# Reading an antibody interface on a Leptospira anti-sigma factor antagonist

A serine at the start of a helix marked this site on the Leptospira anti-sigma factor antagonist, offering a small polar foothold beside a stretch of hydrophobic side chains.

Target sequence: MSGKERVVISLNYEVLNGDHENLRAFLNSHLEGSPSLVVLDLQEVQVLTSIALGALVAFANRLRSQGTRLETVNVSPKLLEIIKIVSLDQTLGIR

Starting binder, an antibody Fv: VH: EVQLVQSGAEVKKPGESLKISCKGSGYSFADNVIGWVRQMPGKGLEWMGIIYPILSYTRYSPSFQGQVTISADKSITTAYLQWSSLKASDTAMYYCARIDLLSEILAFDLWGQGTLVTVSS VL: DIVMTQTPLSSPVTLGQPASISCRSSQSLLSRQGITSLSWLQQRPGQPPRLLIYEASNRFSGVPDRFSGSGAGTDFTLKISRVEAEDVGVYYCMQNFEAPWTFGGGTKVEIK

Computed backbone of the complex, before any changes:
Amino acid sequence: MSGKERVVISLNYEVLNGDHENLRAFLNSHLEGSPSLVVLDLQEVQVLTSIALGALVAFANRLRSQGTRLETVNVSPKLLEIIKIVSLDQTLGIR
Amino acid sequence: EVQLVQSGAEVKKPGESLKISCKGSGYSFADNVIGWVRQMPGKGLEWMGIIYPILSYTRYSPSFQGQVTISADKSITTAYLQWSSLKASDTAMYYCARIDLLSEILAFDLWGQGTLVTVSS
Amino acid sequence: DIVMTQTPLSSPVTLGQPASISCRSSQSLLSRQGITSLSWLQQRPGQPPRLLIYEASNRFSGVPDRFSGSGAGTDFTLKISRVEAEDVGVYYCMQNFEAPWTFGGGTKVEIK
């Protein structure tokens, strides 16, 4: 019963360029405390592969099904344009 | 060789269904958005919508929302545009075009050859 | 919806002379991050469109340097410094700043 906390997940290319299952496990490992808010921090990332973007979307959908809030911050201008082009800005909770 | 190849010209009657295709080759289909553009005879270009195939995410122009379906099959690198019931006013040239999400361009830099659709009684 | 207005509708030009095409958007196409989502397309007779200019002023690969784009905000210009026979066709500006993405009405360039 410790789900009142905010968790920040800092993403970098080492994590994002790994295999899909490792990325998924990394993301999910931050949910142990049942946080009420998850924040994805993309400060170190300028571009995403389709595989990485798909993993983030799957994670976002999982959080929504669990009633957990998601925010995504420090998105680069180029990546923000890509996310808007594919209509994923609301799904990813872009701030 | 990087290209988009569209299915051949179609002659149809009002009320018939139709699905036309746009197959990409020579590039990573997963990192591309495919858009559809209509050009009515003697007229300009109209954006119909886009699909991001890896996630099956679509975005339609309001003018075409509910009028057509945009879809894709990633396994054969193909996007589709389809009508459940054609109207004579659907007579037009239809182009597919792509945006490469990994490039600095972020514009329609590659176009298919077009598919002429003729709908008449 | 962002309205894209092109002038002139038709531009008959003597071979070797310049042509200038104007495109005006109903709102700025400049993002807070300095990206201008304006492109120019050429459609030769009987052919699909092709990209000439992206981000208002950047020439796409393989496009001759007689084509240049300029402008910012809401006012954009495509120039052809010396029109050649192969430049005959219709030219469109396009914005993908905000959906729905929209095109100008087109400018027909022809040899007189």

All structures and outcomes here were computed rather than measured, and real binding may differ. Numbering runs sequentially along each chain and follows no antibody scheme.

In the starting model, heavy-chain Asp31, Tyr52 and Ile54 gathered around that serine, target Ser50. CDR-H3 lay against target Ile82, and the light chain met target Pro77, Glu81 and Ile85. Each variant was built on the best design so far, called the baseline.

## 1. Heavy-chain R59E

Heavy-chain Arg59, in CDR-H2, hydrogen-bonded to target Ser87. Versus the baseline, R59E was predicted to bind about equally well and was not kept. Glutamate preserved the bond despite the reversed charge, plausibly because a serine hydroxyl can both donate and accept.

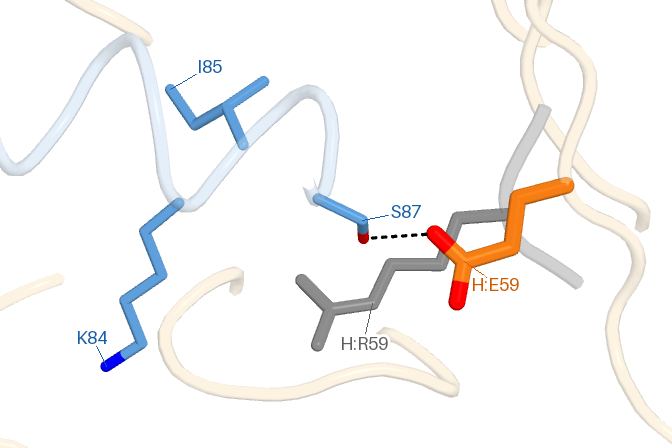
Heavy-chain R59E near target Lys84, Ile85 and Ser87, with the old side chain gray, the new one orange and target residues blue. In every panel, a dashed line is a polar contact in that particular model; the text follows the consensus of the predictions, so the two can differ.

## 2. Heavy-chain D31N and Y52F

Heavy-chain Asp31, in CDR-H1, hydrogen-bonded to the target Ser50 backbone, while heavy-chain Tyr52, in CDR-H2, rested against target Ser50, Leu53 and Val86. Together the substitutions conserved predicted affinity, and the baseline stood. Asparagine still bonded to Ser50, and phenylalanine retained Leu53 and Val86, suggesting that neither the charge nor the tyrosine hydroxyl was essential.

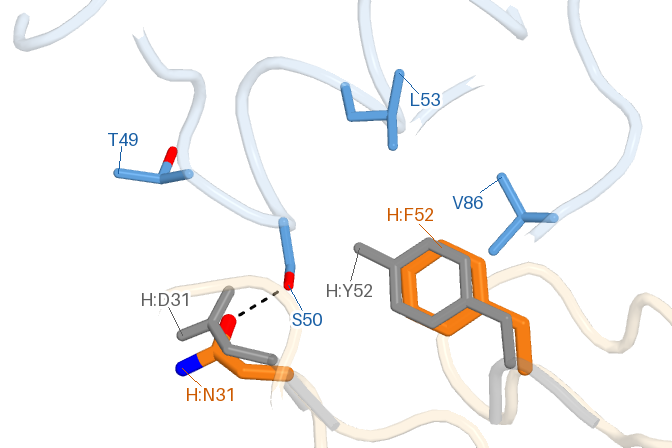
Heavy-chain D31N and Y52F beside target Thr49, Ser50, Leu53 and Val86.

## 3. Heavy-chain R59Y and L106I

Heavy-chain Arg59 bonded to target Ser87, and heavy-chain Leu106, in CDR-H3, leaned on target Ile82. In the model, this pair appeared to weaken binding and was dropped. No reliable pose emerged, so neither the aromatic ring nor the altered branching could be blamed.

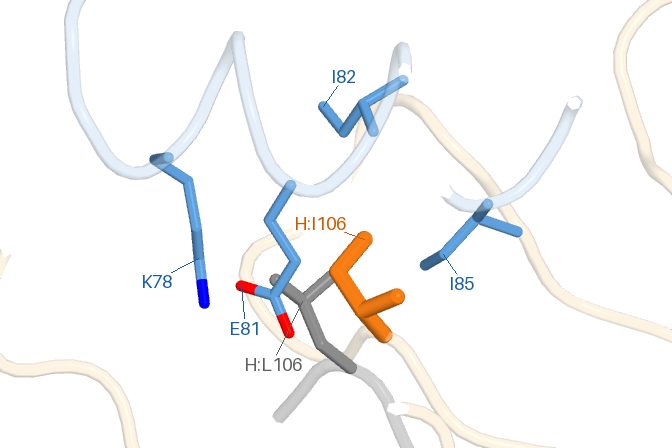
Heavy-chain L106I with target Lys78, Glu81, Ile82 and Ile85.

## 4. Heavy-chain V33Y and E104Y

Heavy-chain Val33, in CDR-H1, grazed target Ile85 and Val86, while heavy-chain Glu104, in CDR-H3, just reached target Lys78. Calculations indicated that the two tyrosines disfavored complex formation, and the baseline stayed. Crowding by the larger rings was conceivable, but the binder's placement was too uncertain to show it.

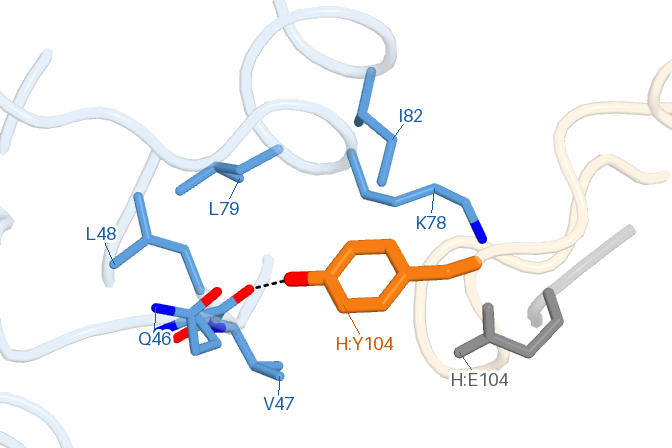
Heavy-chain E104Y near target Val47, Leu48, Lys78 and Ile82.

## 5. Heavy-chain V33I and Y52W

Heavy-chain Val33 lay at the fringe of target Ile85 and Val86, and heavy-chain Tyr52 covered target Ser50, Leu53 and Val86. Checked in silico, the pair looked like a wash and was set aside. Isoleucine settled against Val86 and tryptophan kept tyrosine's partners, so this extra bulk seemed tolerated but unrewarded.

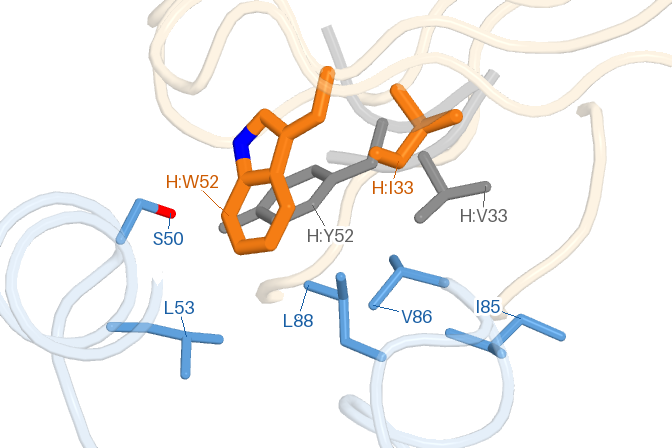
Heavy-chain V33I and Y52W with target Ser50, Leu53, Ile85 and Val86.

## 6. Heavy-chain L55G

Heavy-chain Leu55, in CDR-H2, brushed target Gly54 and Leu88. The computed consequence of L55G for complex formation was negligible, and leucine stayed. Glycine made no lasting contact, implying that this side chain had contributed little to the starting interface.

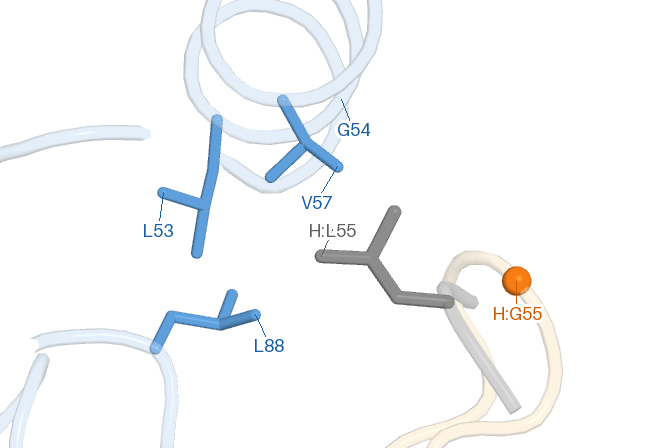
Heavy-chain L55G near target Leu53, Gly54, Val57 and Leu88.

## 7. Heavy-chain E104P

Heavy-chain Glu104 had only marginal contact with target Lys78. Against the baseline, E104P was predicted to bind about as well and was not adopted. The proline backbone hydrogen-bonded to Lys78. Either glutamate's charge had offered little, or the new bond made up for its loss.

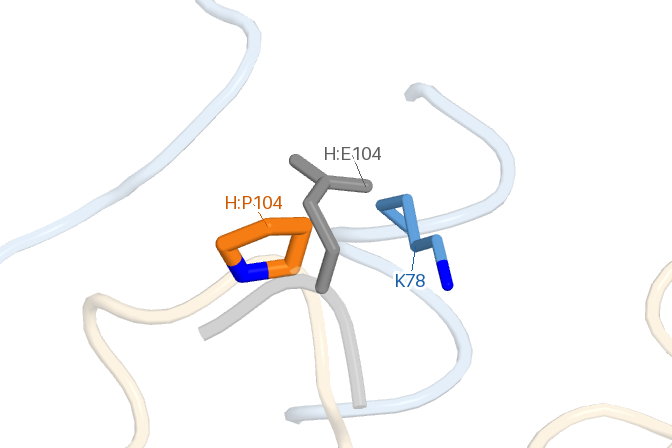
Heavy-chain E104P beside target Lys78.

## 8. Heavy-chain L101I and S103R

In CDR-H3, heavy-chain Leu101 pressed against target Ile82, while heavy-chain Ser103 had no consistent partner. With both substitutions introduced, modelled affinity was conserved, as was the baseline. Isoleucine held Ile82 and arginine found nothing to engage, which probably explained the tie, although heavy-chain Asp31 lost its bond to the target Ser50 backbone.

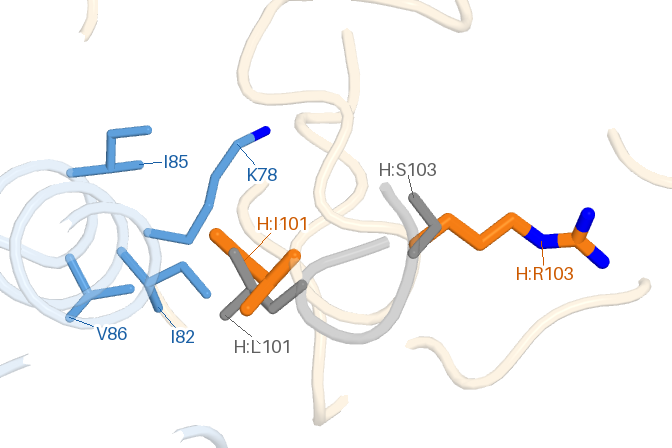
Heavy-chain L101I and S103R with target Lys78, Ile82, Ile85 and Val86.

## 9. Heavy-chain V33Y and light-chain Q33L

Heavy-chain Val33 skimmed target Ile85 and Val86, and light-chain Gln33, in CDR-L1, sat against target Pro77. In the model, the substitutions appeared to leave a poorer binder and were discarded. The pose was again unreliable. Since both variants containing V33Y had fared worse, that tyrosine was a reasonable suspect, though it was not tested alone.

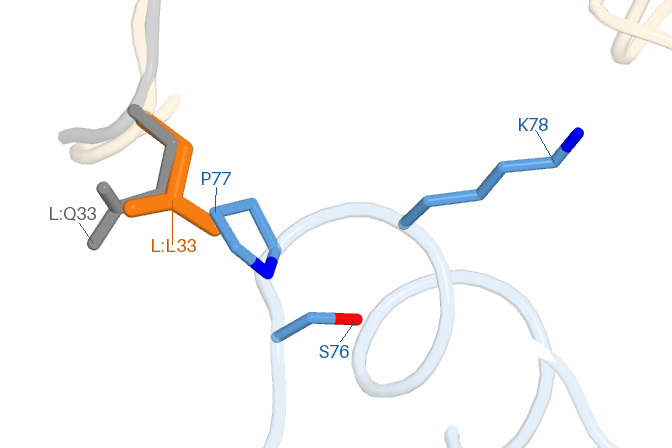
Light-chain Q33L, laid onto the earlier design's pose, near target Ser76, Pro77 and Lys78.

## 10. Heavy-chain Y52H and E104L

Heavy-chain Tyr52 contacted target Ser50, Leu53 and Val86, whereas heavy-chain Glu104 hardly met target Lys78. Calculations indicated that this pair strongly favored complex formation, and it became the baseline.

Histidine hydrogen-bonded to target Ser50 while retaining Val86. Leucine nestled against target Val47 and Lys78, and its backbone bonded to the lysine. A lysine has a long hydrocarbon stem, which may explain why a nonpolar neighbor suited it, while histidine offered the serine a compact polar ring. The substitutions arrived together, so neither could take sole credit.

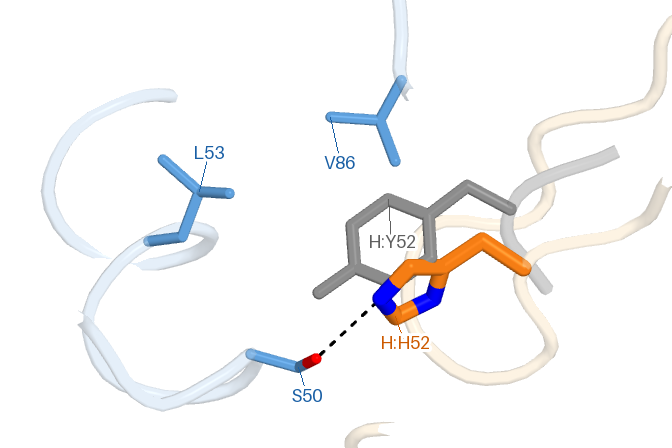
Heavy-chain Y52H beside target Ser50, Leu53 and Val86.

## 11. Heavy-chain Y57K and light-chain I35F

Heavy-chain Tyr57, in CDR-H2, now lay on target Val86 and Ser87, hydrogen-bonding to the latter. Light-chain Ile35, in CDR-L1, touched target Pro77, Lys78 and Glu81. In silico, the pair looked like an even trade and was not kept. Lysine gave up the hydrogen bond but reached target Leu88, while phenylalanine lost Pro77, so opposing effects may have cancelled.

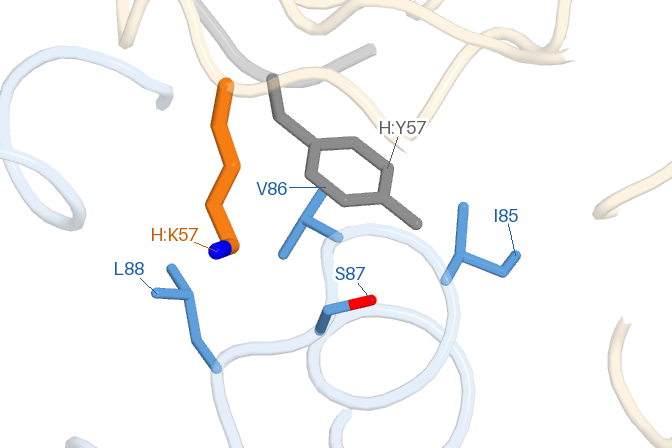
Heavy-chain Y57K with target Val86, Ser87 and Leu88.

## 12. Heavy-chain I54G

Heavy-chain Ile54, in CDR-H2, abutted target Ser50. The computed consequence of I54G was a gain in binding, and it was carried forward. Glycine scarcely reached Ser50, and the hydrogen bonds from heavy-chain Ala30 and His52 to that serine disappeared. The contacts therefore did not explain the gain, though relief of crowding or greater backbone freedom might have.

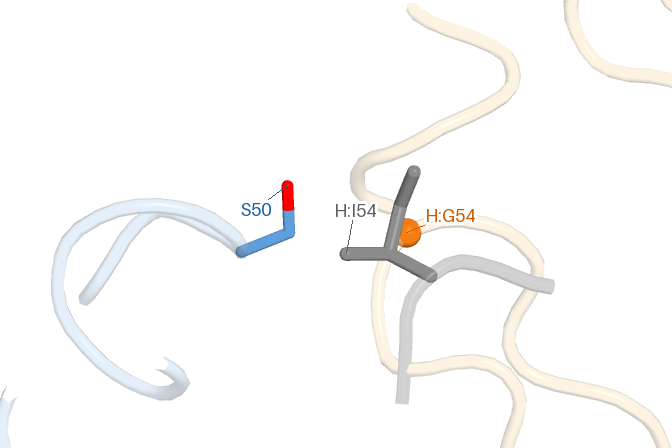
Heavy-chain I54G beside target Ser50.

## 13. Heavy-chain G54K and L106A

Heavy-chain Gly54 only grazed target Ser50, while heavy-chain Leu106 covered target Glu81 and Ile82. Versus the baseline, this variant was predicted to bind far worse and was rejected. Alanine touched target Ile85 but lost both of leucine's partners. Lysine pressed on target Ser50, and the contacts of heavy-chain Asp31 and His52 there were rearranged or lost. Reduced hydrophobic coverage, disturbance around the serine, or both could have been responsible.

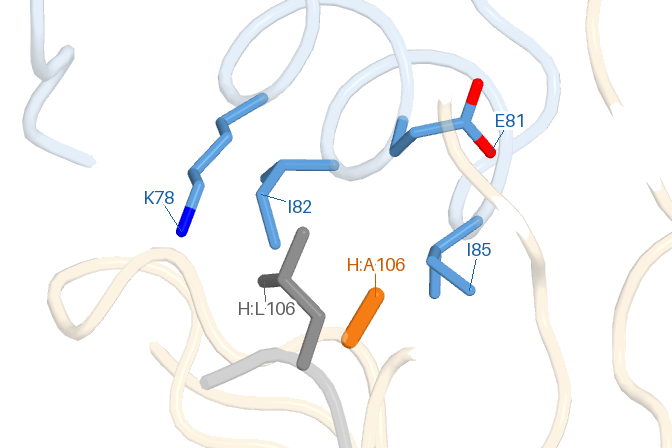
Heavy-chain L106A with target Lys78, Glu81, Ile82 and Ile85.

## 14. Heavy-chain L102F

Heavy-chain Leu102, in CDR-H3, lightly touched target Val47 and Leu48. Introduced alone, L102F compromised predicted affinity and was dropped. The ring spread across target Val47, Leu48 and Thr49, but heavy-chain Leu104 lost its hold on Val47. The added contacts may thus have displaced a more useful one.

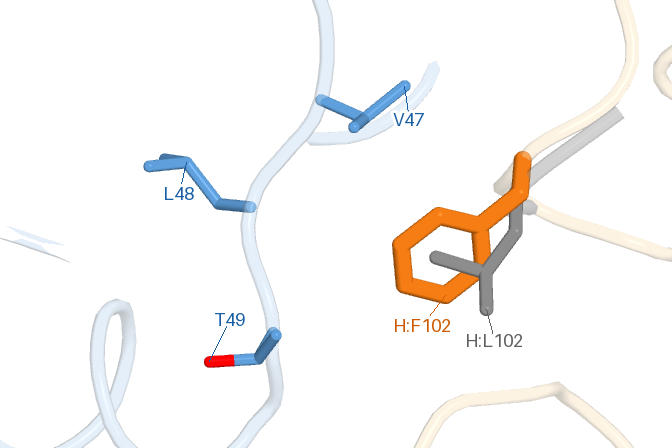
Heavy-chain L102F near target Val47, Leu48 and Thr49.

## 15. Heavy-chain G54H and L101I

Heavy-chain Gly54 sat at the edge of target Ser50, and heavy-chain Leu101 met target Ile82. In the model, the pair appeared to leave binding no better or worse, so the baseline remained. Histidine bonded to the target Ser50 backbone and reached target Ile51, while isoleucine kept Ile82 and added Ser50. Other bonds to the serine returned, but heavy-chain Leu104 lost its bond to target Lys78, perhaps offsetting them. A larger residue at heavy-chain position 54 evidently could be accommodated.

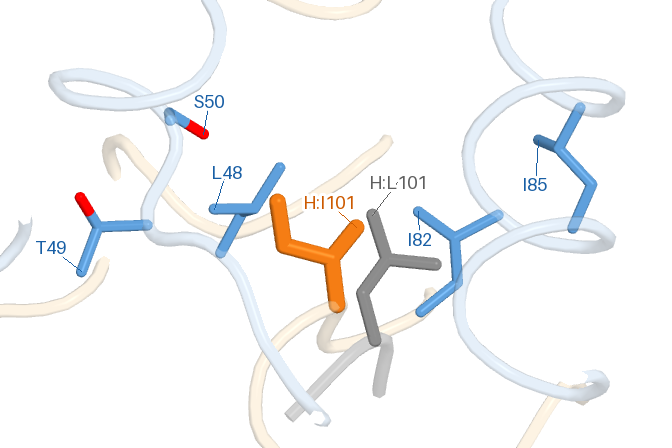
Heavy-chain L101I with target Ser50, Ile82 and Ile85.

## 16. Heavy-chain Y57K and L102M

Heavy-chain Tyr57 engaged target Val86 and Ser87, and heavy-chain Leu102 brushed target Val47 and Leu48. Calculations indicated that the pair favored complex formation, and both joined the baseline.

Lysine stretched along target Val86, Ser87 and Leu88. Methionine met target Val47 without dislodging heavy-chain Leu104, perhaps because it is more flexible than phenylalanine. Heavy-chain Arg59 also gained bonds to the backbone of target Lys84 and Ile85, and heavy-chain Ile50 reached Ile85. Y57K had tied earlier with a different partner and baseline, so the individual contributions stayed unresolved.

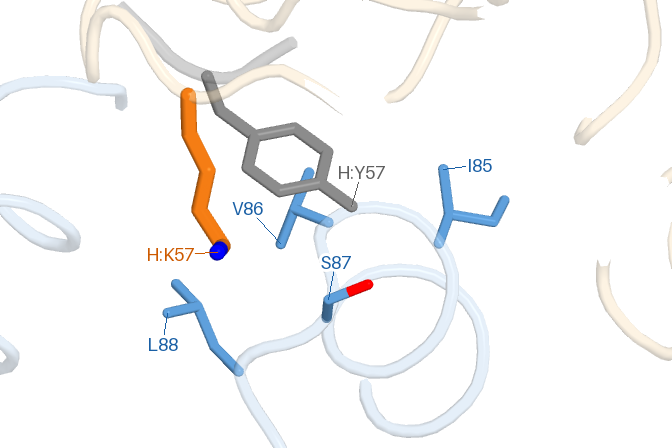
Heavy-chain Y57K beside target Ile85, Val86, Ser87 and Leu88.

## 17. Heavy-chain K57Q and light-chain I35F

Heavy-chain Lys57 spanned target Val86 to Leu88, and light-chain Ile35 touched target Pro77, Lys78 and Glu81. Checked in silico, the pair looked like a downgrade and was left out. Glutamine bonded to the Val86 backbone but surrendered Ser87 and Leu88, and phenylalanine again lost Pro77. Either loss of packing could have mattered.

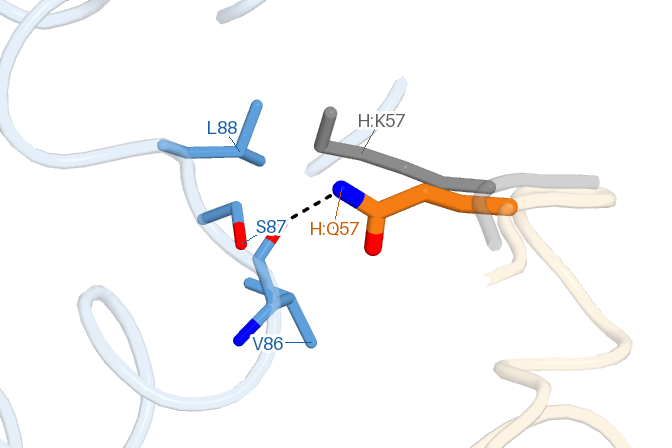
Heavy-chain K57Q with target Val86, Ser87 and Leu88.

## 18. Heavy-chain L101W and light-chain E55W

Heavy-chain Leu101 rested on target Ile82 and Ile85, and light-chain Glu55, in CDR-L2, formed a salt bridge with target Lys78. The computed consequence was a large loss in binding, and the baseline held.

Heavy-chain Trp101 bonded to the target Leu48 backbone and reached target Leu53, Ile82 and Val86. Light-chain Trp55 lay against target Lys78 but could not pair with its charge, and that lysine also lost its bond to heavy-chain Leu104 and its contact with light-chain Ile35. Disruption around the lysine was a likely cause, though the bulk of either tryptophan could have contributed.

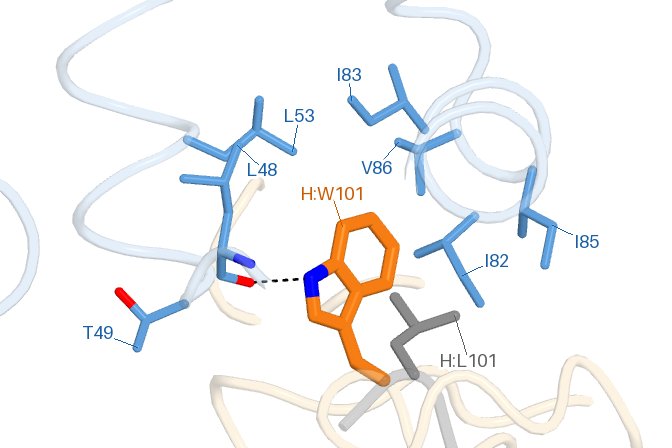
Heavy-chain L101W among target Leu48, Leu53, Ile82, Ile85 and Val86.

## What the target wanted from a binder

The best design was variant 16, which carried heavy-chain Y52H, I54G, Y57K, L102M and E104L and was predicted to bind far better than the start.

Final sequence: VH: EVQLVQSGAEVKKPGESLKISCKGSGYSFADNVIGWVRQMPGKGLEWMGIIHPGLSKTRYSPSFQGQVTISADKSITTAYLQWSSLKASDTAMYYCARIDLMSLILAFDLWGQGTLVTVSS VL: DIVMTQTPLSSPVTLGQPASISCRSSQSLLSRQGITSLSWLQQRPGQPPRLLIYEASNRFSGVPDRFSGSGAGTDFTLKISRVEAEDVGVYYCMQNFEAPWTFGGGTKVEIK

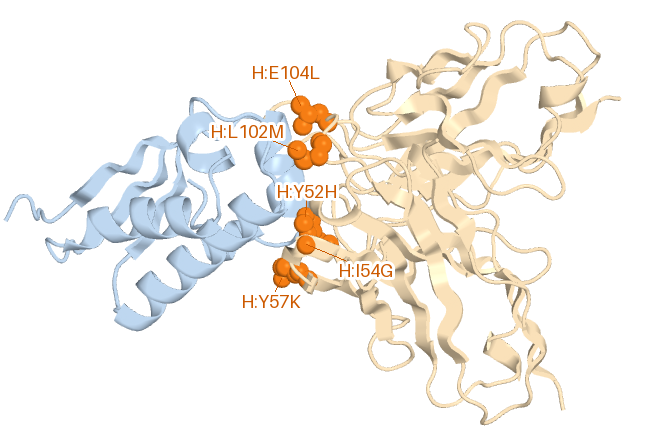
The final complex, with the target pale blue, the binder pale orange and side chains that differ from the start as orange spheres.

The predictions favored medium-sized nonpolar side chains in CDR-H3: heavy-chain Leu101 and Leu106 over target Ile82 and Ile85, and heavy-chain Met102 and Leu104 against target Val47. Target Lys78 was best served by combining nonpolar packing, a bond from the heavy-chain Leu104 backbone and the charge of light-chain Glu55. Light-chain Gln33 and Ile35 covered target Pro77, and light-chain Trp101 met target Ile85.

Around target Ser50, the favored arrangement was polar heavy-chain Asp31 and His52, with glycine preferred to isoleucine at heavy-chain position 54. Along target Lys84 to Leu88, it was the long side chains of heavy-chain Lys57 and Arg59.

The predictions disfavored phenylalanine at heavy-chain position 102. On the weaker evidence of paired substitutions, they also argued against tyrosine at heavy-chain 33, tryptophan at heavy-chain 101, alanine at heavy-chain 106 and giving up the light-chain Glu55 salt bridge.